# Redesigning a minibinder against a Pseudomonas methyltransferase

## The starting design

The starting design was a 65-residue minibinder that laid a helix, a loop and a strand against a class I SAM-dependent methyltransferase from Pseudomonas. All structures and outcomes here were computed by a model, and none was measured experimentally.

Target sequence, possibly a single domain: AQQDKFRHLCRKLRLQPGEYLLDVGCGWGGLARFAGREFGVKVFGITLSKEQLALARERVTAEGLEDQVDLQLLDYRDLPQDGRFDKVVSVGMFEHVGHANLAEYCKTLFGAVREGGLVMNHGITAKHTDGRPVGRGAGEFIERY

Starting binder: QNEEEEEEILSKLSEDEREIVKIVLEAFKSSPKRVDTVILDNDVVLQRDKNGNVFIMSLEDFLKQ

This is the structural model for those sequences.
């Protein structure tokens, strides 16, 4: 179920104990708490929802994870660009930022992660019940240079 | 070879997914050479080697490294 999804994401990230993970759009803190507990990482999670943040912090405290999981009210545009994070995970944010802002969003995440770091952007395809795509494609291969 | 493998990976994507990959790839190429790996949820991995070259690989191949 949901814990299996979190485990799969954390394995894709190759999380190692002691690494510093940025969780962009951390919601109720589920992934952040899972990663901290099960993979021994430090997590900095951000959200724009005061309501989600308050509950998520209560859950961090209830699970004894305060030393590993730090959740804050912060716009991703204000993330430090000094490469302090080892890895970044972003779940479901592509839909919120939209195609027009996607390049800027990605570059902001790249600036937050260290040299040799890893960025995961999950949820790039929105679920659609009527078969229409969320964005538009050109149908051509991306030239690599 | 790598180009054939990249075409195989891209051919499995919807038009929307290809557009997203194109946008992310261009952002990745134009960014400081700090980040060397981007994983997308359609199991596409963008990777920069030690020479700065950017290429596309499957998640399966990435995890074997």
């Amino acid at each position: 179920a949901q814990q299996d999804k979190f485990r799969h994401l954390c394995r894709k990230l190759r999380l190692q104990p002691g690494e510093y993970l940025l969780d962009v759009g951390c919601g109720w803190g589920g992934l952040a708490r899972f990663a901290g507990r099960e993979f021994g990482v430090k997590v900095f999670g951000i959200t724009l929802s005061k309501e989600q943040l308050a509950l998520a912090r209560e859950r961090v405290t209830a699970e004894g994870l305060e030393d590993q999981v730090d959740l804050q009210l912060l716009d991703y545009r204000d993330l430090p660009q000094d490469g302090r994070f080892d890895k970044v995970v972003s779940v479901g944010m592509f839909e919120h930022v939209g195609h027009a802002n996607l390049a800027e969003y990605c570059k902001t995440l790249f600036g937050a992660v260290r040299e040799g770091g890893l960025v995961m952007n999950h949820g790039i395809t929105a679920k659609h019940t009527d078969g229409r795509p969320v964005g538009r494609g050109a149908g051509e291969f991306i030239e690599r240079y | 070879q790598n180009e054939e493998e990249e075409e195989e990976i891209l051919s499995k994507l919807s038009e929307d997914e290809r557009e997203i990959v194109k946008i992310v790839l261009e952002a990745f190429k134009s960014s400081p050479k700090r980040v060397d790996t981007v994983i997308l949820d359609n199991d596409v991995v963008l990777q920069r080697d030690k020479n700065g070259n950017v290429f596309i690989m499957s998640l399966e191949d990435f995890l074997k490294q």

The binder's second helix set I20, I23, V24 and F28 against a largely nonpolar target surface that included F94, L102 and F110. In the following loop, binder R34 hydrogen-bonded to the target backbone, while V35 met target F110, V113 and V119. The binder's first strand paired with the target strand at V119 and N121, with binder D41 just beyond its end. Binder D43, L59 and F62 gathered around target K12 and R14.

Each round altered the best design so far, called the incumbent.

## Round 1: R34→W + V38→F

R34→W + V38→F was predicted to be deleterious. Tryptophan lost the arginine's hydrogen bonds to the backbone of target Q81 and G111. On the binder strand, phenylalanine reached beyond target F110 to F94, C106 and M120. The extra packing may not have repaid the lost bonds, or may itself have crowded the interface. The starting design stayed.

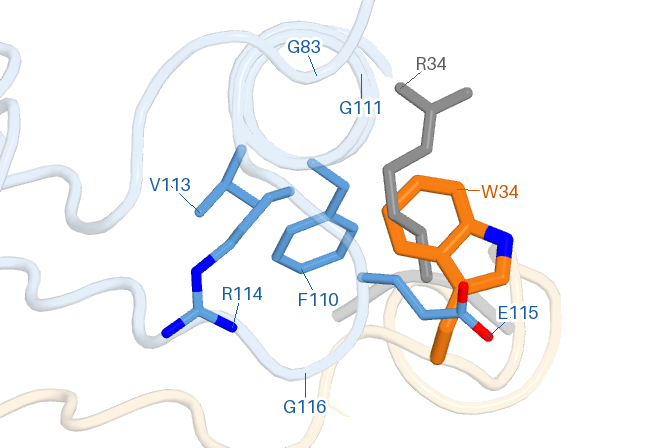
R34→W near target G111, R114 and E115, with the old side chain gray, the new one orange and target residues blue. Throughout, dashed lines are the polar contacts of just the one model drawn; some don't hold up in repeat predictions, and the text doesn't count them.

## Round 2: S11→E + D43→E

S11→E + D43→E was neutral in the prediction and was not kept. Binder position 11, in the first helix, had no lasting target contact either way. Glutamate at 43, in the second strand, kept the charge but lost the salt bridge to target K12, suggesting that this bridge contributed little.

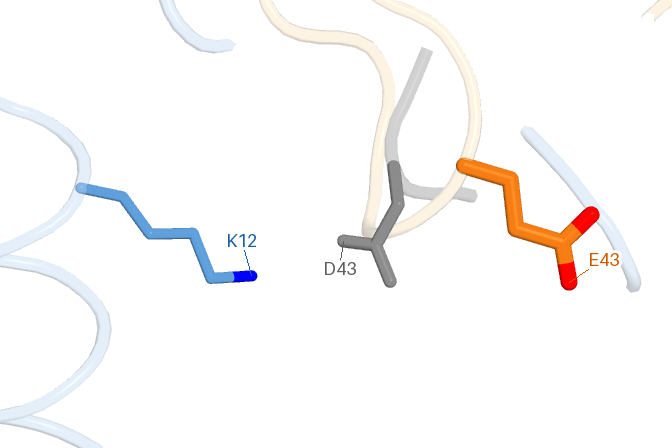
D43→E beside target K12.

## Round 3: E7→R + K29→F + D41→N + V54→I

With E7→R + K29→F + D41→N + V54→I, the modelled interface deteriorated. Of these positions, only 41 steadily touched the target. Asparagine there traded the aspartate's hydrogen bonds to the backbone of target G123 and I124 for bonding to T125. That trade was a plausible cost, though the other changes could have affected the binder's fold.

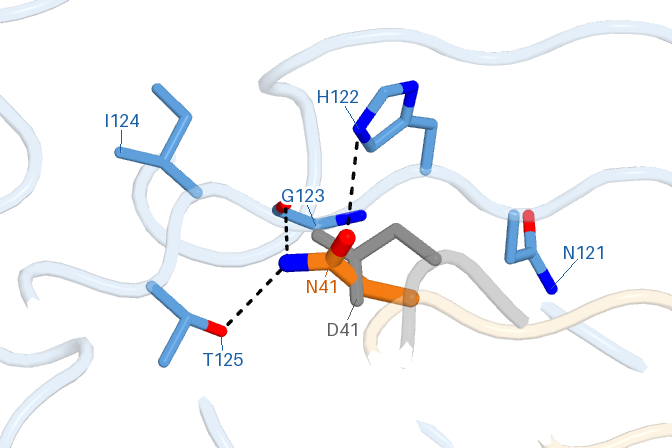
D41→N with target N121 through T125.

## Round 4: I20→H + L59→I

I20→H + L59→I was superior by the score and became the incumbent. In the second helix, isoleucine had touched target F94, H99, L102 and I124, whereas histidine retained only L102. Binder position 59, in the third helix, stayed against target K12. Elsewhere, binder V24 reached target L102, and the backbone of binder L40 bonded to target H122. These mixed shifts did not clearly explain the gain.

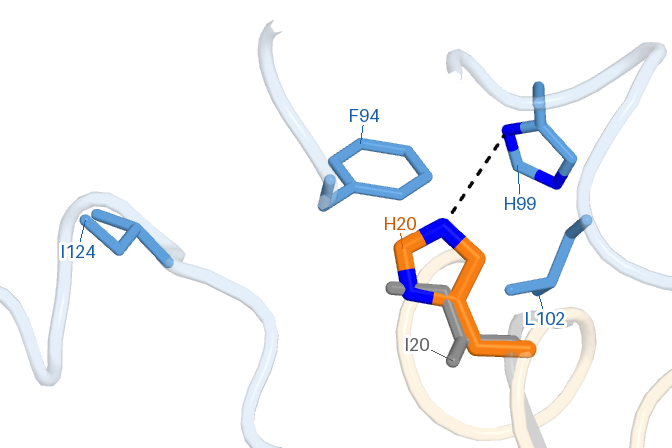
I20→H among target F94, H99, L102 and I124.

## Round 5: D41→Y + N42→Q

By the model, D41→Y + N42→Q made the design less likely to bind. Tyrosine reached target F94 but gave up the side-chain hydrogen bond to the G123 backbone. Its loop neighbour, previously free, now met target K12, H122 and Y145, while binder L40 lost its bond to H122. The larger residues may have displaced the end of the strand.

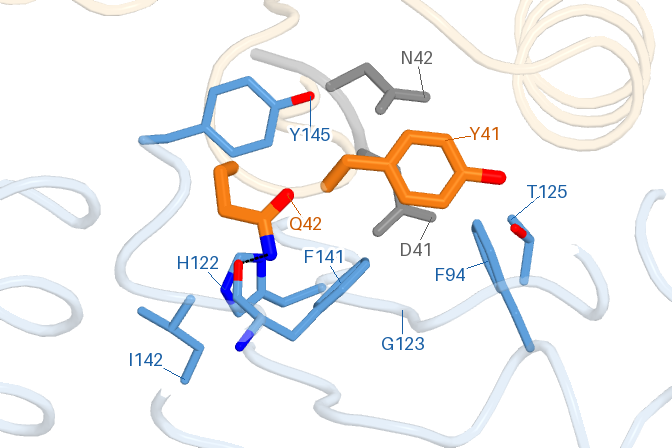
D41→Y + N42→Q near target F94, H122, G123 and Y145.

## Round 6: T37→L + I59→Y

T37→L + I59→Y scored as inferior to the incumbent. Leucine preserved the strand's contacts with target L118 and V119, and tyrosine still lay against target K12. The losses came nearby: binder D36 lost its backbone bond to target G117, and binder F62 its bond to target R14 and contact with L118. Added bulk perhaps pushed these neighbours away.

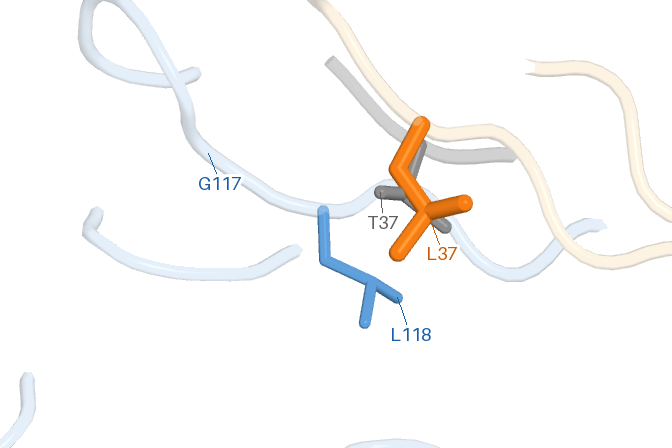
T37→L beside target G117 and L118.

## Round 7: I39→W + Q65→G

The modelled interface deteriorated sharply with I39→W + Q65→G. Tryptophan maintained the strand pairing but lost the isoleucine's contact with target L118, and bonds to target G117 and H122 disappeared on either side. The binder's terminal glutamine had only grazed target R14, so an oversized ring in mid-strand was the likelier cause, though it was not tested alone.

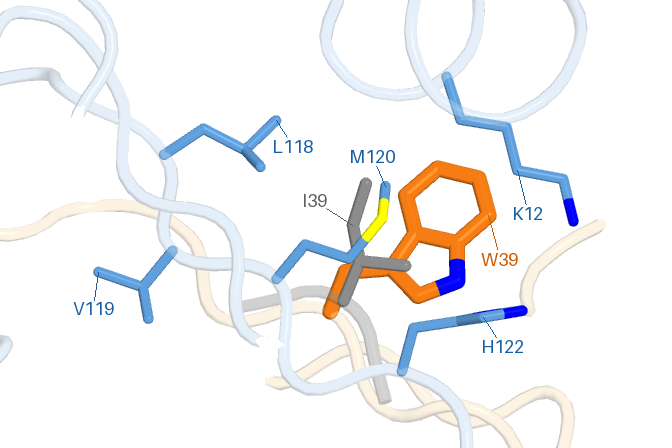
I39→W among target K12, L118 and M120.

## Round 8: S30→D + L40→Y

The prediction for S30→D + L40→Y was deleterious. Binder position 30, in the second helix, remained at the fringe of target K107. On the strand, tyrosine met target F94 in place of N121 and lost the backbone bond to H122, although binder D41 gained one to N121. The ring may have fitted poorly here, but the contacts did not settle the cause.

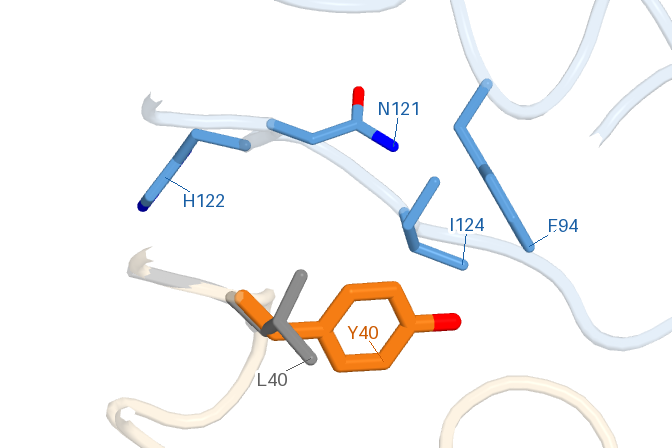
L40→Y near target F94, N121 and H122.

## Round 9: D41→E + F62→Y

D41→E + F62→Y left the modelled interface about as good as before, and the incumbent stood. Glutamate preserved the hydrogen bond to the backbone of target G123. In the third helix, tyrosine added hydrogen bonds to target K12 and R14 but left L118, possibly an even exchange of nonpolar for polar contact.

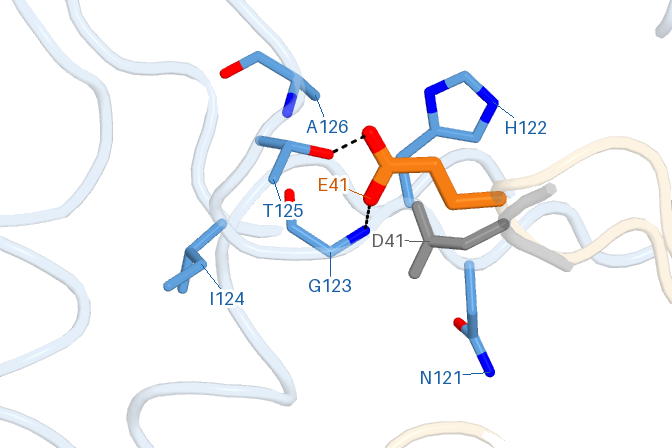
D41→E with target N121 through A126.

## Round 10: V35→E + D41→Y

The model judged V35→E + D41→Y less likely to bind. Glutamate abandoned the valine's contacts with target F110 and V113, a nonpolar patch presumably unwelcoming to a charge, and binder D36 lost its hold on target G116 and G117. Tyrosine again gained target F94 while losing the bond to G123. Either change could have been costly.

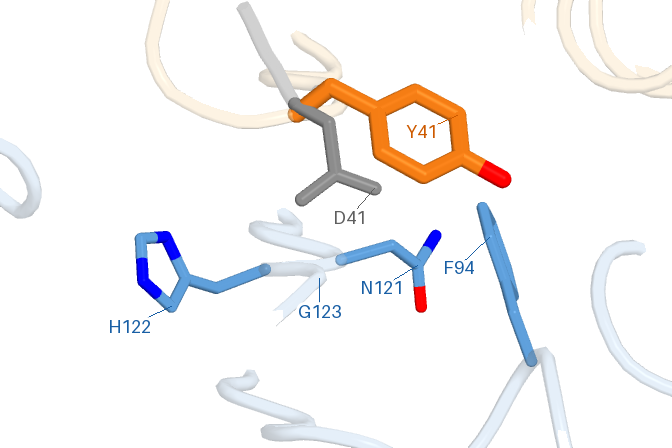
D41→Y beside target F94, N121, H122 and G123.

## Round 11: V35→P + D41→S

V35→P + D41→S was predicted to be beneficial, and both changes were carried forward. Proline touched target V119 as well as F110 and V113, while binder R34 gained hydrogen bonds to the backbone of target Q81, G111 and V113. Because proline restricts backbone rotation, it may have held the loop in a useful shape. Serine lacked the aspartate's bond to target G123 but restored backbone pairing with N121, so the credit could not be divided.

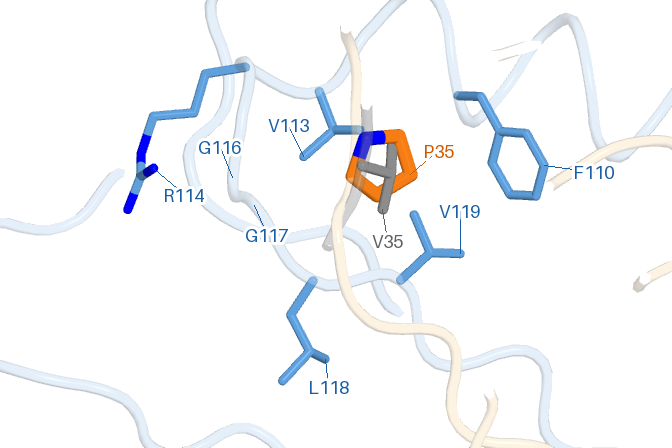
V35→P against target F110, V113 and V119.

## Round 12: D36→F + F62→V

By the score, D36→F + F62→V was far inferior to the new incumbent. Phenylalanine in the loop lost the backbone bond to target G117 and moved onto F110, V113 and V119, the patch used by binder P35. Valine at 62 gave up packing against target R14 and L118. The second helix also lost contacts with target H99 and L102, suggesting a wider disturbance.

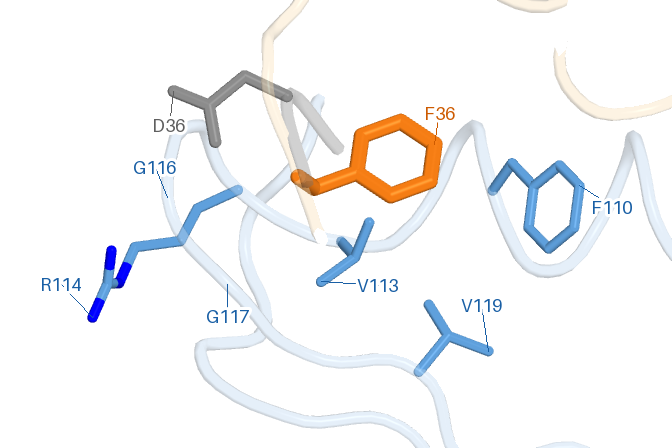
D36→F near target F110, V113, G117 and V119.

## Round 13: H20→Y + A27→S + L40→A + Q65→E

Binding became less likely, by the model, with H20→Y + A27→S + L40→A + Q65→E. The histidine had by now settled against target F94, H99 and L102; tyrosine left H99 and hydrogen-bonded to N121 and G123. Serine met target C106 instead of K107, alanine only skimmed the target strand, and glutamate formed a salt bridge with target R14. Binder R34 lost its backbone bond to target G116. The new polar contacts apparently did not offset the losses.

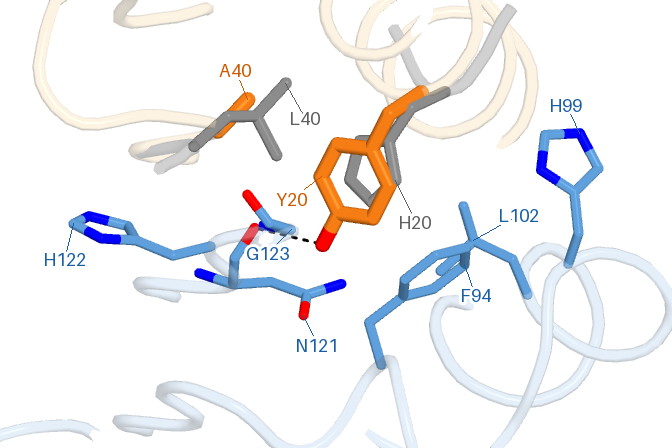
H20→Y + L40→A with target F94, H99, L102 and N121.

## Round 14: I23→V + R34→E + L40→V + I59→R

I23→V + R34→E + L40→V + I59→R was predicted to be severely deleterious. The model could not place the binder reliably, so no new contacts could be read. Glutamate could not have donated the arginine's hydrogen bonds to the target backbone, and arginine at 59 might have repelled target K12. The valines also shortened side chains facing target L102 and N121. Any of these could have contributed.

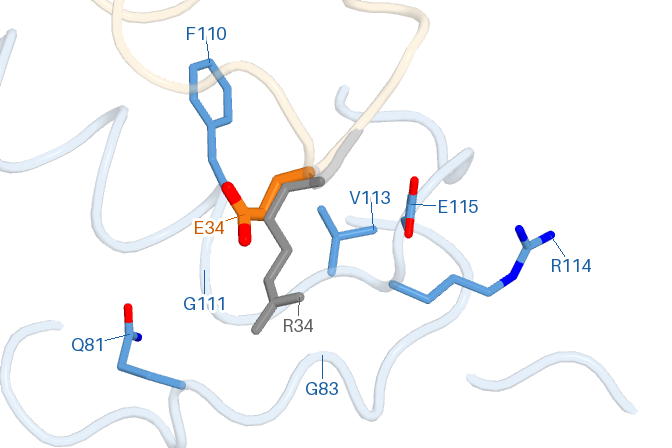
R34→E with target Q81, G111 and V113.

## Round 15: H20→T + F28→M + S30→K + T37→V

The modelled interface improved with H20→T + F28→M + S30→K + T37→V, which became the incumbent. Threonine replaced the histidine's packing with a hydrogen bond to target H99, which binder D16 now engaged too. Methionine stayed against target F110, joined by binder A27, while lysine made no lasting contact. Valine, branched like the threonine it replaced, preserved the strand pairing and offered target L118 a fully nonpolar neighbour. Better matching at H99 or L118 may have helped, but no change was isolated.

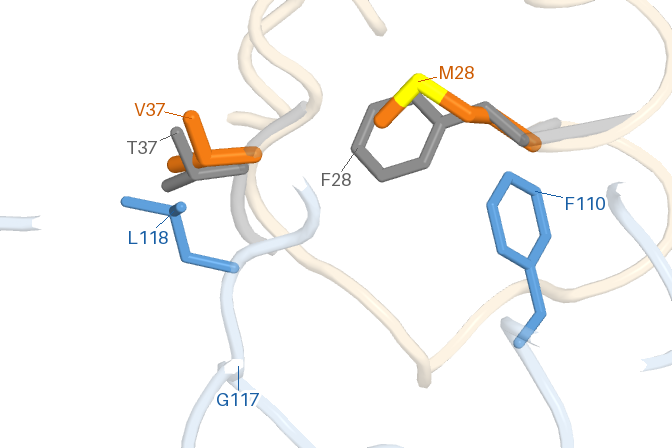
T37→V + F28→M beside target F110, G117 and L118.

## Round 16: I23→P + P35→A

I23→P + P35→A was much less likely to bind, by the model, and was discarded. Proline at 23 lost contact with target H99, as did binder D16; lacking a backbone amide hydrogen, it may have distorted the helix. Alanine at 35 retained only target F110, letting go of V113, G117 and V119, and probably loosened the loop.

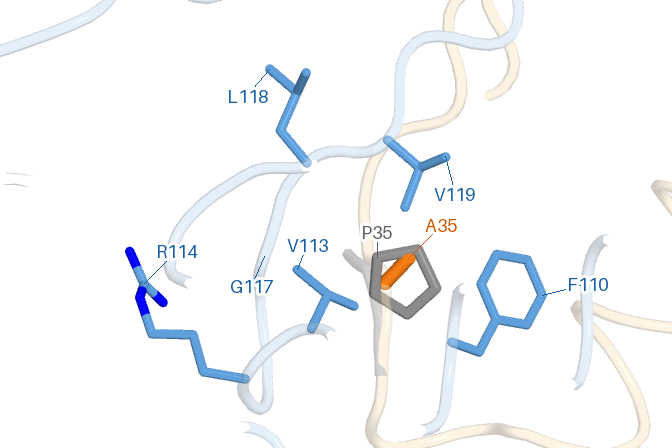
P35→A near target F110, V113, G117 and V119.

## The final design

The best design came from round 15 and combined the changes kept in rounds 4, 11 and 15: I20→T + F28→M + S30→K + V35→P + T37→V + D41→S + L59→I. It was far superior to the start by the score, and its interface was predicted with confidence.

Final binder: QNEEEEEEILSKLSEDERETVKIVLEAMKKSPKRPDVVILSNDVVLQRDKNGNVFIMSIEDFLKQ

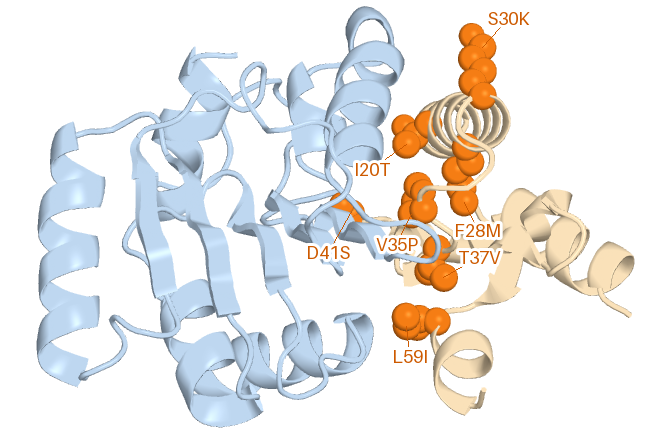
The final complex, with the target pale blue, the binder pale orange and side chains that differ from the start as orange spheres.

## What this target wants

The predictions favored a binder strand paired with the target backbone from G117 to N121, with compact, branched side chains at binder positions 37 and 39 against target L118. At binder position 41, they favored a modest polar residue: the final serine hydrogen-bonded to target E95, N121 and G123, and acidic residues were also tolerated.

In the binder loop, the preferred arrangement was arginine at 34, donating hydrogen bonds to the target backbone, and proline at 35, covering target F110, V113 and V119. The best helix presented nonpolar residues at 23, 24, 27 and 28 to target F94, L102 and F110, and a small hydrogen-bonding residue at 20 to target H99. An aliphatic residue at binder 59 and an aromatic one at 62 suited target K12 and R14.

Because changes always came in groups, the cautions remained inferences. The predictions argued against large rings at binder positions 36 and 38 through 41, removing the arginine at 34, a charged or very small residue at 35, and proline within the second helix. Added contacts often failed to help when the surrounding backbone hydrogen bonds were lost.